Mutations in an antibody Fv directed at ribosomal protein bS20

The target was small ribosomal subunit protein bS20 from Thermodesulfobacteriota.

Target sequence: MPQHKSAEKELRQSERRRLRNRTFKSRVKTEIKKFLSLLENNDLDAAERQLRVAQSLLQKGVSKGIFHKNKAGNKISELFSKLNQAKIKTSVQTVAEA

Starting Fv, numbered sequentially along each chain: VH: QVQLQQSGPRLVRPSQTLSLTCAISGDSVSSSSVGWSWIRQSPSRGLEWLGRTLLFYNWDNKYAVSVESRITVNPDTSRNQFTLQLNSVTPEDTALYYCARAPSALYLGGYFDYWGQGTLVTVSS VL: QSALTQPASVSGSPGQSITISCTGTSSDDDDYLEVHWYQQHPDKAPKVLLYEDSKRPSGVSSRFSGSKSGNTASLTISGLQAEDQADYHCQSSLFSGIVVFGGGTKLTVL

All structures and binding effects described here were computed rather than measured.

The first mutant paired heavy N58G with light L33F and was predicted to strengthen the complex. In CDR-H2, heavy Gly58 gave up the asparagine's contact with target Gln85. In CDR-L1, light Phe33 lay against target Lys29, whereas the leucine had had no steady partner. Heavy Leu106, heavy Tyr107 and light Phe95 also gained packing against target Lys82, Lys29 and Lys71, respectively. Neither mutation could be credited alone, and both were kept in what became the current lead.

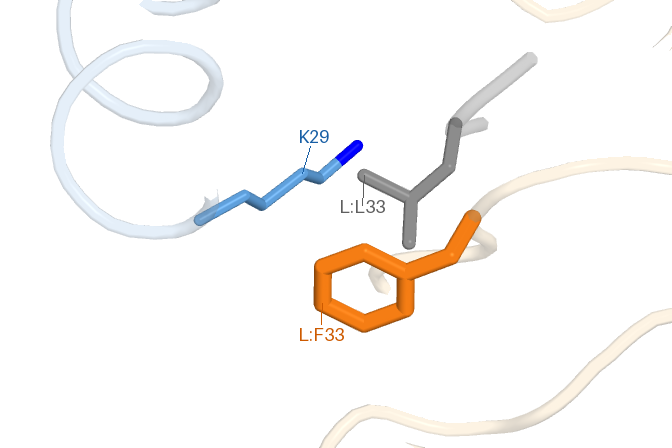
Light L33F, with the old side chain in gray, the new one in orange and target Lys29 in blue. In every panel, a dashed line is a polar contact in that particular model; the text follows the consensus of the predictions, so the two can differ.

For predicted binding, light D30A was inconsequential and was not kept. Neither aspartate nor alanine made a lasting contact from this CDR-L1 position, and the loss of packing between light Phe95 and target Lys71 carried no evident cost.

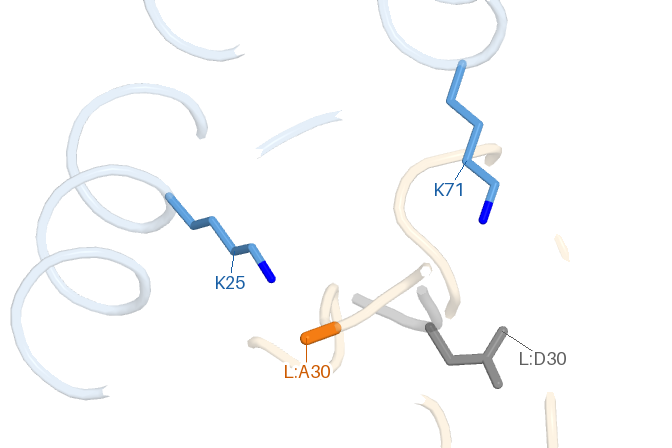
Light D30A, shown with target Lys25 and Lys71.

Following heavy L55Y, the modelled complex was more stable, and this mutant became the current lead. The CDR-H2 leucine had made no steady contact, and the tyrosine only grazed target Lys89, which hardly explained the gain.

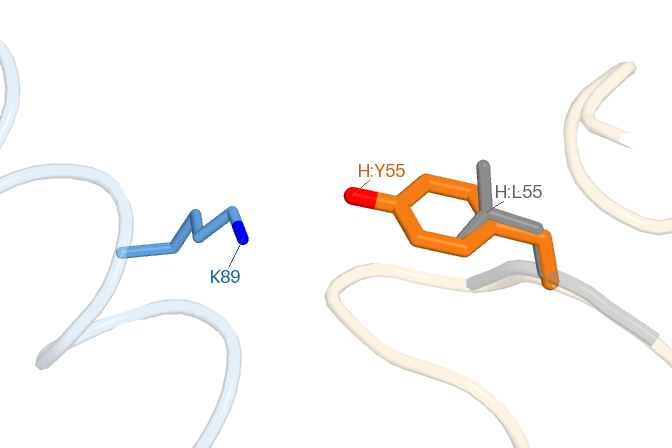
Heavy L55Y, shown with target Lys89.

Heavy Y57R with light D28E was expected to weaken the complex greatly. Heavy Tyr57 in CDR-H2 had hydrogen-bonded to target Asn42 and the backbone of target Leu39, while resting against target Gln85, Ala86 and Lys89. The arginine engaged target Gln93 instead, and the Fv adopted a different pose. Light residue 28 had no steady contact in either form, so the heavy mutation was the likelier cause.

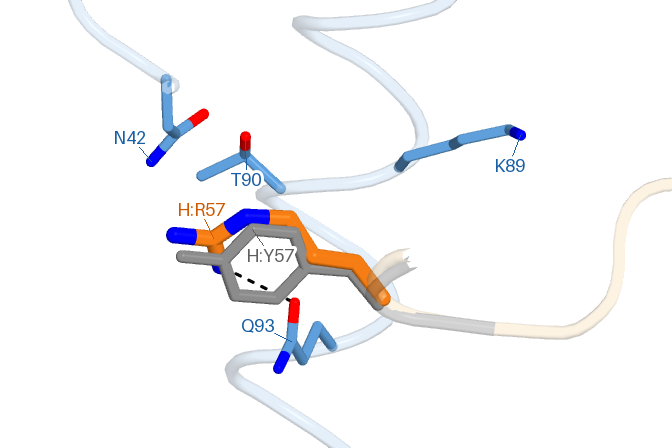
Heavy Y57R with target Asn42, Lys89, Thr90 and Gln93, the old binder superimposed on the new pose.

The combination of light E34L and light F95E was very harmful to computed binding. In the current lead, light Glu34 formed a salt bridge with target Lys33, while light Phe95 in CDR-L3 packed against target Leu58 and Lys75 and made a backbone hydrogen bond to the latter. The mutant could not be placed reliably on the target. The lost charge pair, the lost aromatic surface or both may have been responsible.

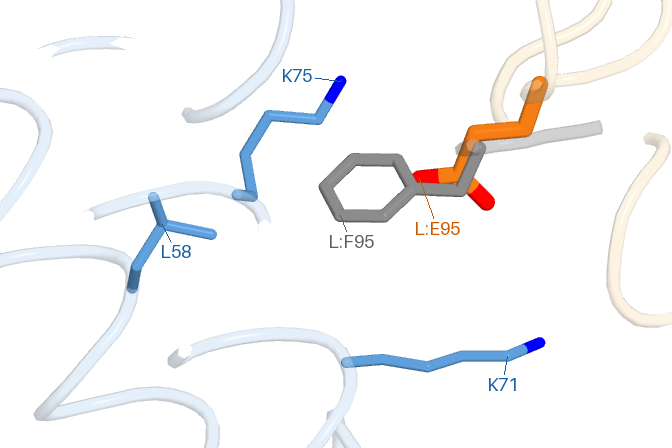
Light F95E, shown with target Leu58, Lys71 and Lys75.

With heavy S33H, heavy Y57H and light E34Y, the predicted complex was far less stable. The original residues had supplied a hydrogen bond from heavy Ser33 in CDR-H1 to target Glu40, the network around heavy Tyr57, and the salt bridge to target Lys33. No dependable binding geometry emerged, so the damage could not be divided among the mutations.

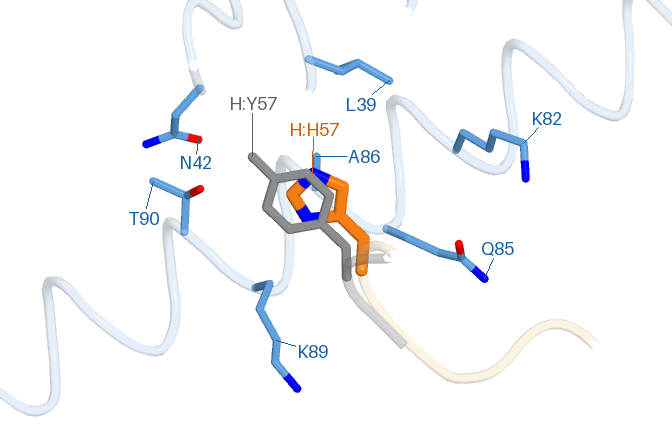
Heavy Y57H superimposed on the earlier pose, with target residues including Leu39, Asn42, Gln85 and Lys89.

Heavy V34A with heavy F56K was predicted to weaken the complex severely. Heavy Val34 had no steady target contact, but heavy Phe56 in CDR-H2 had lain against target Leu39, Glu40 and Lys82. The mutant's orientation was uncertain. Lysine plausibly suited the site poorly, replacing a flat ring with a positive charge near target Lys82, although an indirect effect of losing the valine remained possible.

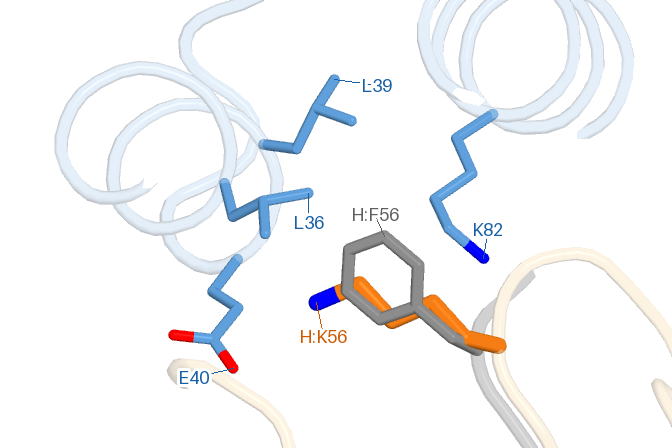
Heavy F56K superimposed on the earlier pose, with target Leu36, Leu39, Glu40 and Lys82.

Light D30Y made little difference to modelled binding, and the current lead stood. Light Asp30 by then formed a salt bridge with target Lys25, which the tyrosine merely brushed. That charge pair apparently contributed little, as is common for salt bridges exposed to water.

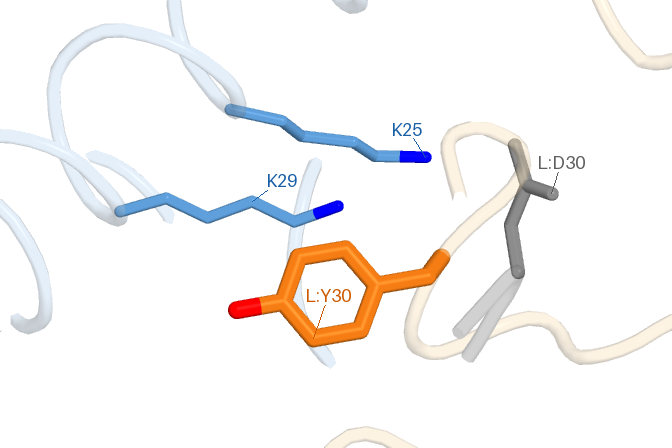
Light D30Y, shown with target Lys25 and Lys29.

After heavy Y57I, heavy Y107Q and light F33D, the computed complex was about equally stable, and none of them was retained. Heavy Ile57 packed against target Leu39, Gln85 and Ala86 without the tyrosine's hydrogen bonds. In CDR-H3, heavy Tyr107 had covered Lys29, Ile32, Lys33 and Leu36 along a target helix. The glutamine still reached target Lys29 and Ile32 and added a hydrogen bond to that lysine's backbone. Light Asp33 replaced packing against the same lysine with a salt bridge, and the hydrogen bond to target Glu40 passed from heavy Ser33 to heavy Ser32. Gains may therefore have offset losses.

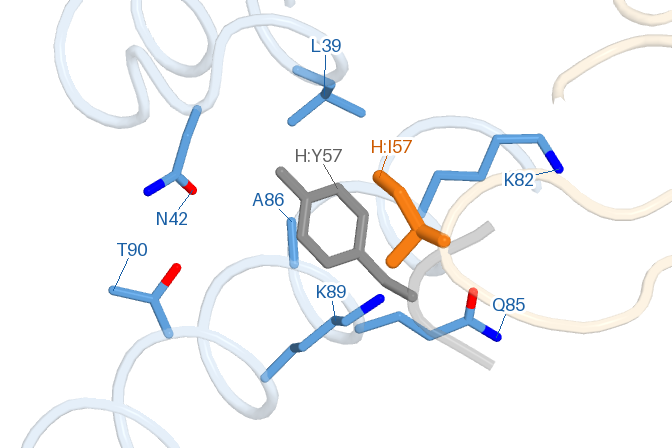
Heavy Y57I, shown with target residues including Leu39, Asn42, Gln85 and Ala86.

Heavy S32T, heavy Y55W and light F33D together were expected to strengthen the complex, and all three entered the current lead. Heavy residue 32 still had no steady partner, and heavy Trp55 only skimmed target Lys89, as the tyrosine had. The clearest change was that light Asp33 paired with the charge of target Lys29, where phenylalanine had offered only packing. Salt bridges from light Asp30 to target Lys25 and from light Glu34 to target Lys33 were lost, and these acids now paired with target Lys71 and Lys29, respectively. Negative charge around target Lys29 may have helped, but no mutant isolated that effect.

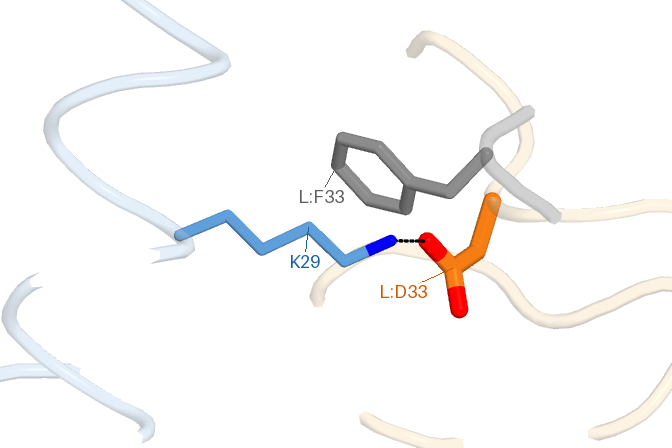
Light F33D, shown with target Lys29.

For predicted binding, heavy Y57L with light D28E and light D30N was highly detrimental. Heavy Leu57 kept contact with target Ala86 and Lys89 but lost the tyrosine's hydrogen bonds and its packing against target Leu39 and Gln85. Light residue 28 exchanged a marginal contact with target Lys71 for one with target His68, and light Asn30 lost the salt bridge to target Lys71. Because light position 30 had tolerated earlier mutations, the leucine was the stronger suspect.

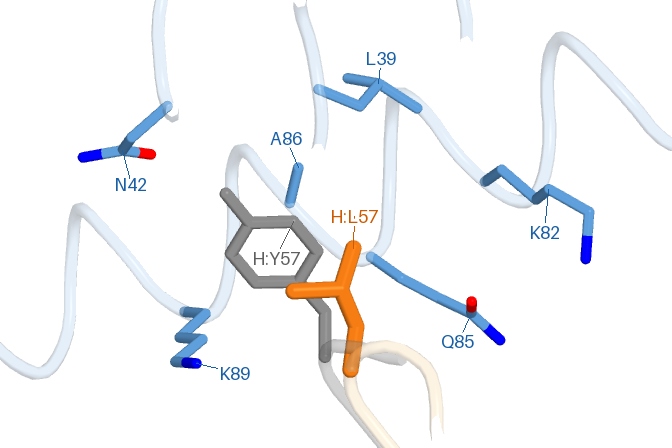
Heavy Y57L, shown with target Leu39, Asn42, Lys82, Gln85, Ala86 and Lys89.

Following heavy Y57L, heavy Y107D and light D28W, the modelled complex was much less stable. Heavy Leu57 touched only target Ala86, heavy Asp107 left the tyrosine's helical patch for a salt bridge with target Lys75, and light Trp28 found no lasting partner. Heavy Ser33 and Leu106 lost contacts, while heavy Asp60 and Lys62 approached like charges on target Glu78 and Lys75, respectively. The new salt bridge apparently could not make up for such broad disruption.

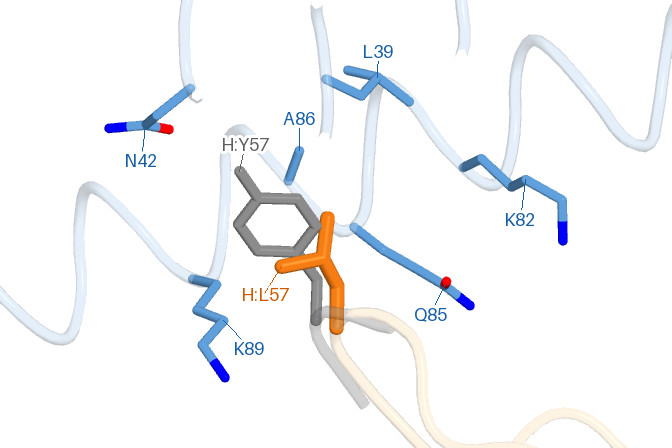
Heavy Y57L in this triple mutant, shown with target residues including Leu39, Asn42 and Ala86.

Heavy F56K with light D30E was predicted to weaken the complex sharply. Heavy Phe56 had again been seated against target Leu39, Glu40 and Lys82, and light Asp30 had paired with target Lys71. The mutant gave no trustworthy pose. Since glutamate preserved the charge at a tolerant position, and both mutants carrying heavy F56K fared badly, the lysine was the probable cause.

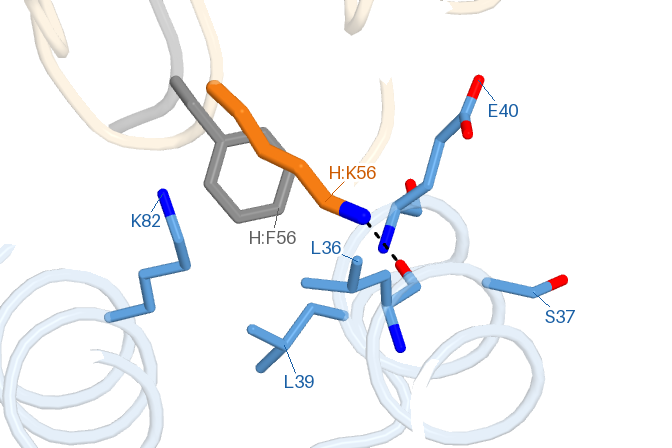
Heavy F56K, shown with target Leu36, Ser37, Leu39, Glu40 and Lys82.

Heavy Y107Q with light S27D was very damaging to computed binding. Of the patch covered by the tyrosine, heavy Gln107 retained only target Leu36, and light residue 27 made no steady contact before or after. Light Asp33 and Glu34 lost their salt bridges to target Lys29, and heavy Asp60 approached the like charge of target Glu78. The glutamine had been tolerated earlier, when it bonded to the backbone of target Lys29, so its effect seemed to depend on the surrounding sequence.

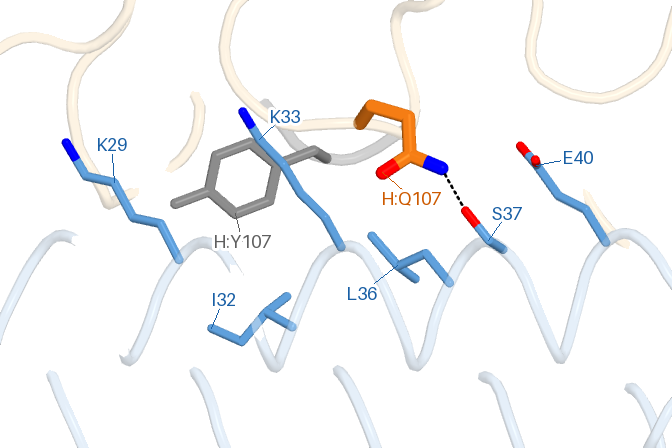
Heavy Y107Q, shown with target Lys29, Ile32, Lys33, Leu36, Ser37 and Glu40.

After heavy Y107R alone, the predicted complex was far less stable. The arginine kept contact with target Leu36 and formed a salt bridge with target Glu40, but abandoned target Lys29, Ile32 and Lys33. Light Asp33 switched to target Lys33, and light Glu34 also lost its bridge to target Lys29. New contacts with that lysine from heavy Leu108 and light Tyr32 did not compensate. This suggested that heavy Tyr107 both covered the helix and helped hold the neighboring charge pairs in register.

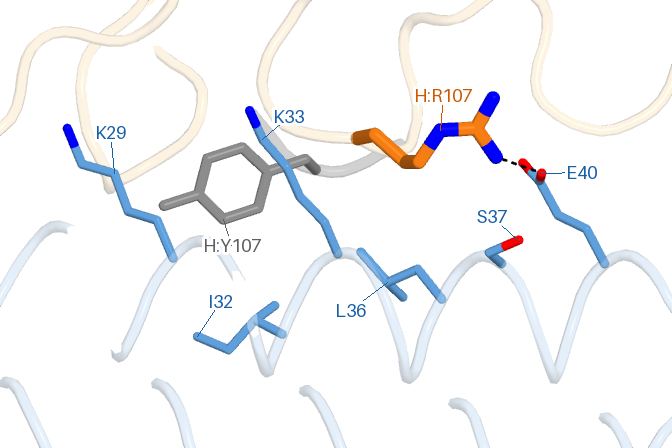
Heavy Y107R, shown with target Lys29, Ile32, Lys33, Leu36, Ser37 and Glu40.

The best design overall differed from the start by heavy S32T, L55W and N58G and light L33D. It was predicted to bind far better than the starting Fv, through a confidently modelled interface.

Its sequence: VH: QVQLQQSGPRLVRPSQTLSLTCAISGDSVSSTSVGWSWIRQSPSRGLEWLGRTLWFYGWDNKYAVSVESRITVNPDTSRNQFTLQLNSVTPEDTALYYCARAPSALYLGGYFDYWGQGTLVTVSS VL: QSALTQPASVSGSPGQSITISCTGTSSDDDDYDEVHWYQQHPDKAPKVLLYEDSKRPSGVSSRFSGSKSGNTASLTISGLQAEDQADYHCQSSLFSGIVVFGGGTKLTVL

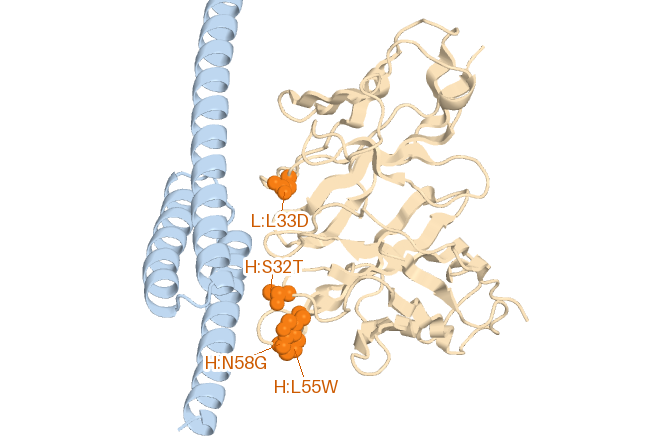
The final complex, with the target in pale blue, the Fv in pale orange and side chains that differ from the start as orange spheres.

Against this helical, lysine-rich surface, the predictions favored aromatic packing supported by acidic side chains. The interface rested on heavy Tyr107 across target Lys29, Ile32, Lys33 and Leu36, heavy Phe56 against target Leu39, Glu40 and Lys82, and heavy Tyr57, which combined hydrogen bonds to target Leu39 and Asn42 with packing around target Ala86. Heavy Leu106 and light Phe95 added nonpolar contact, and heavy Ser33 bonded to target Glu40, although none was tested alone. The favored design also matched charges, with light Asp33 and Glu34 at target Lys29, heavy Asp60 at target Lys82 and heavy Lys62 at target Glu78. An aromatic residue was preferred at heavy position 55 for reasons the contacts left unclear, while light position 30 was permissive.

The predictions argued against positive side chains at heavy positions 56, 57 and 107, most directly at 107, and against replacing light Glu34 and Phe95 together. Giving up heavy Tyr57 or Tyr107 was at best neutral, even when the replacement made a new salt bridge.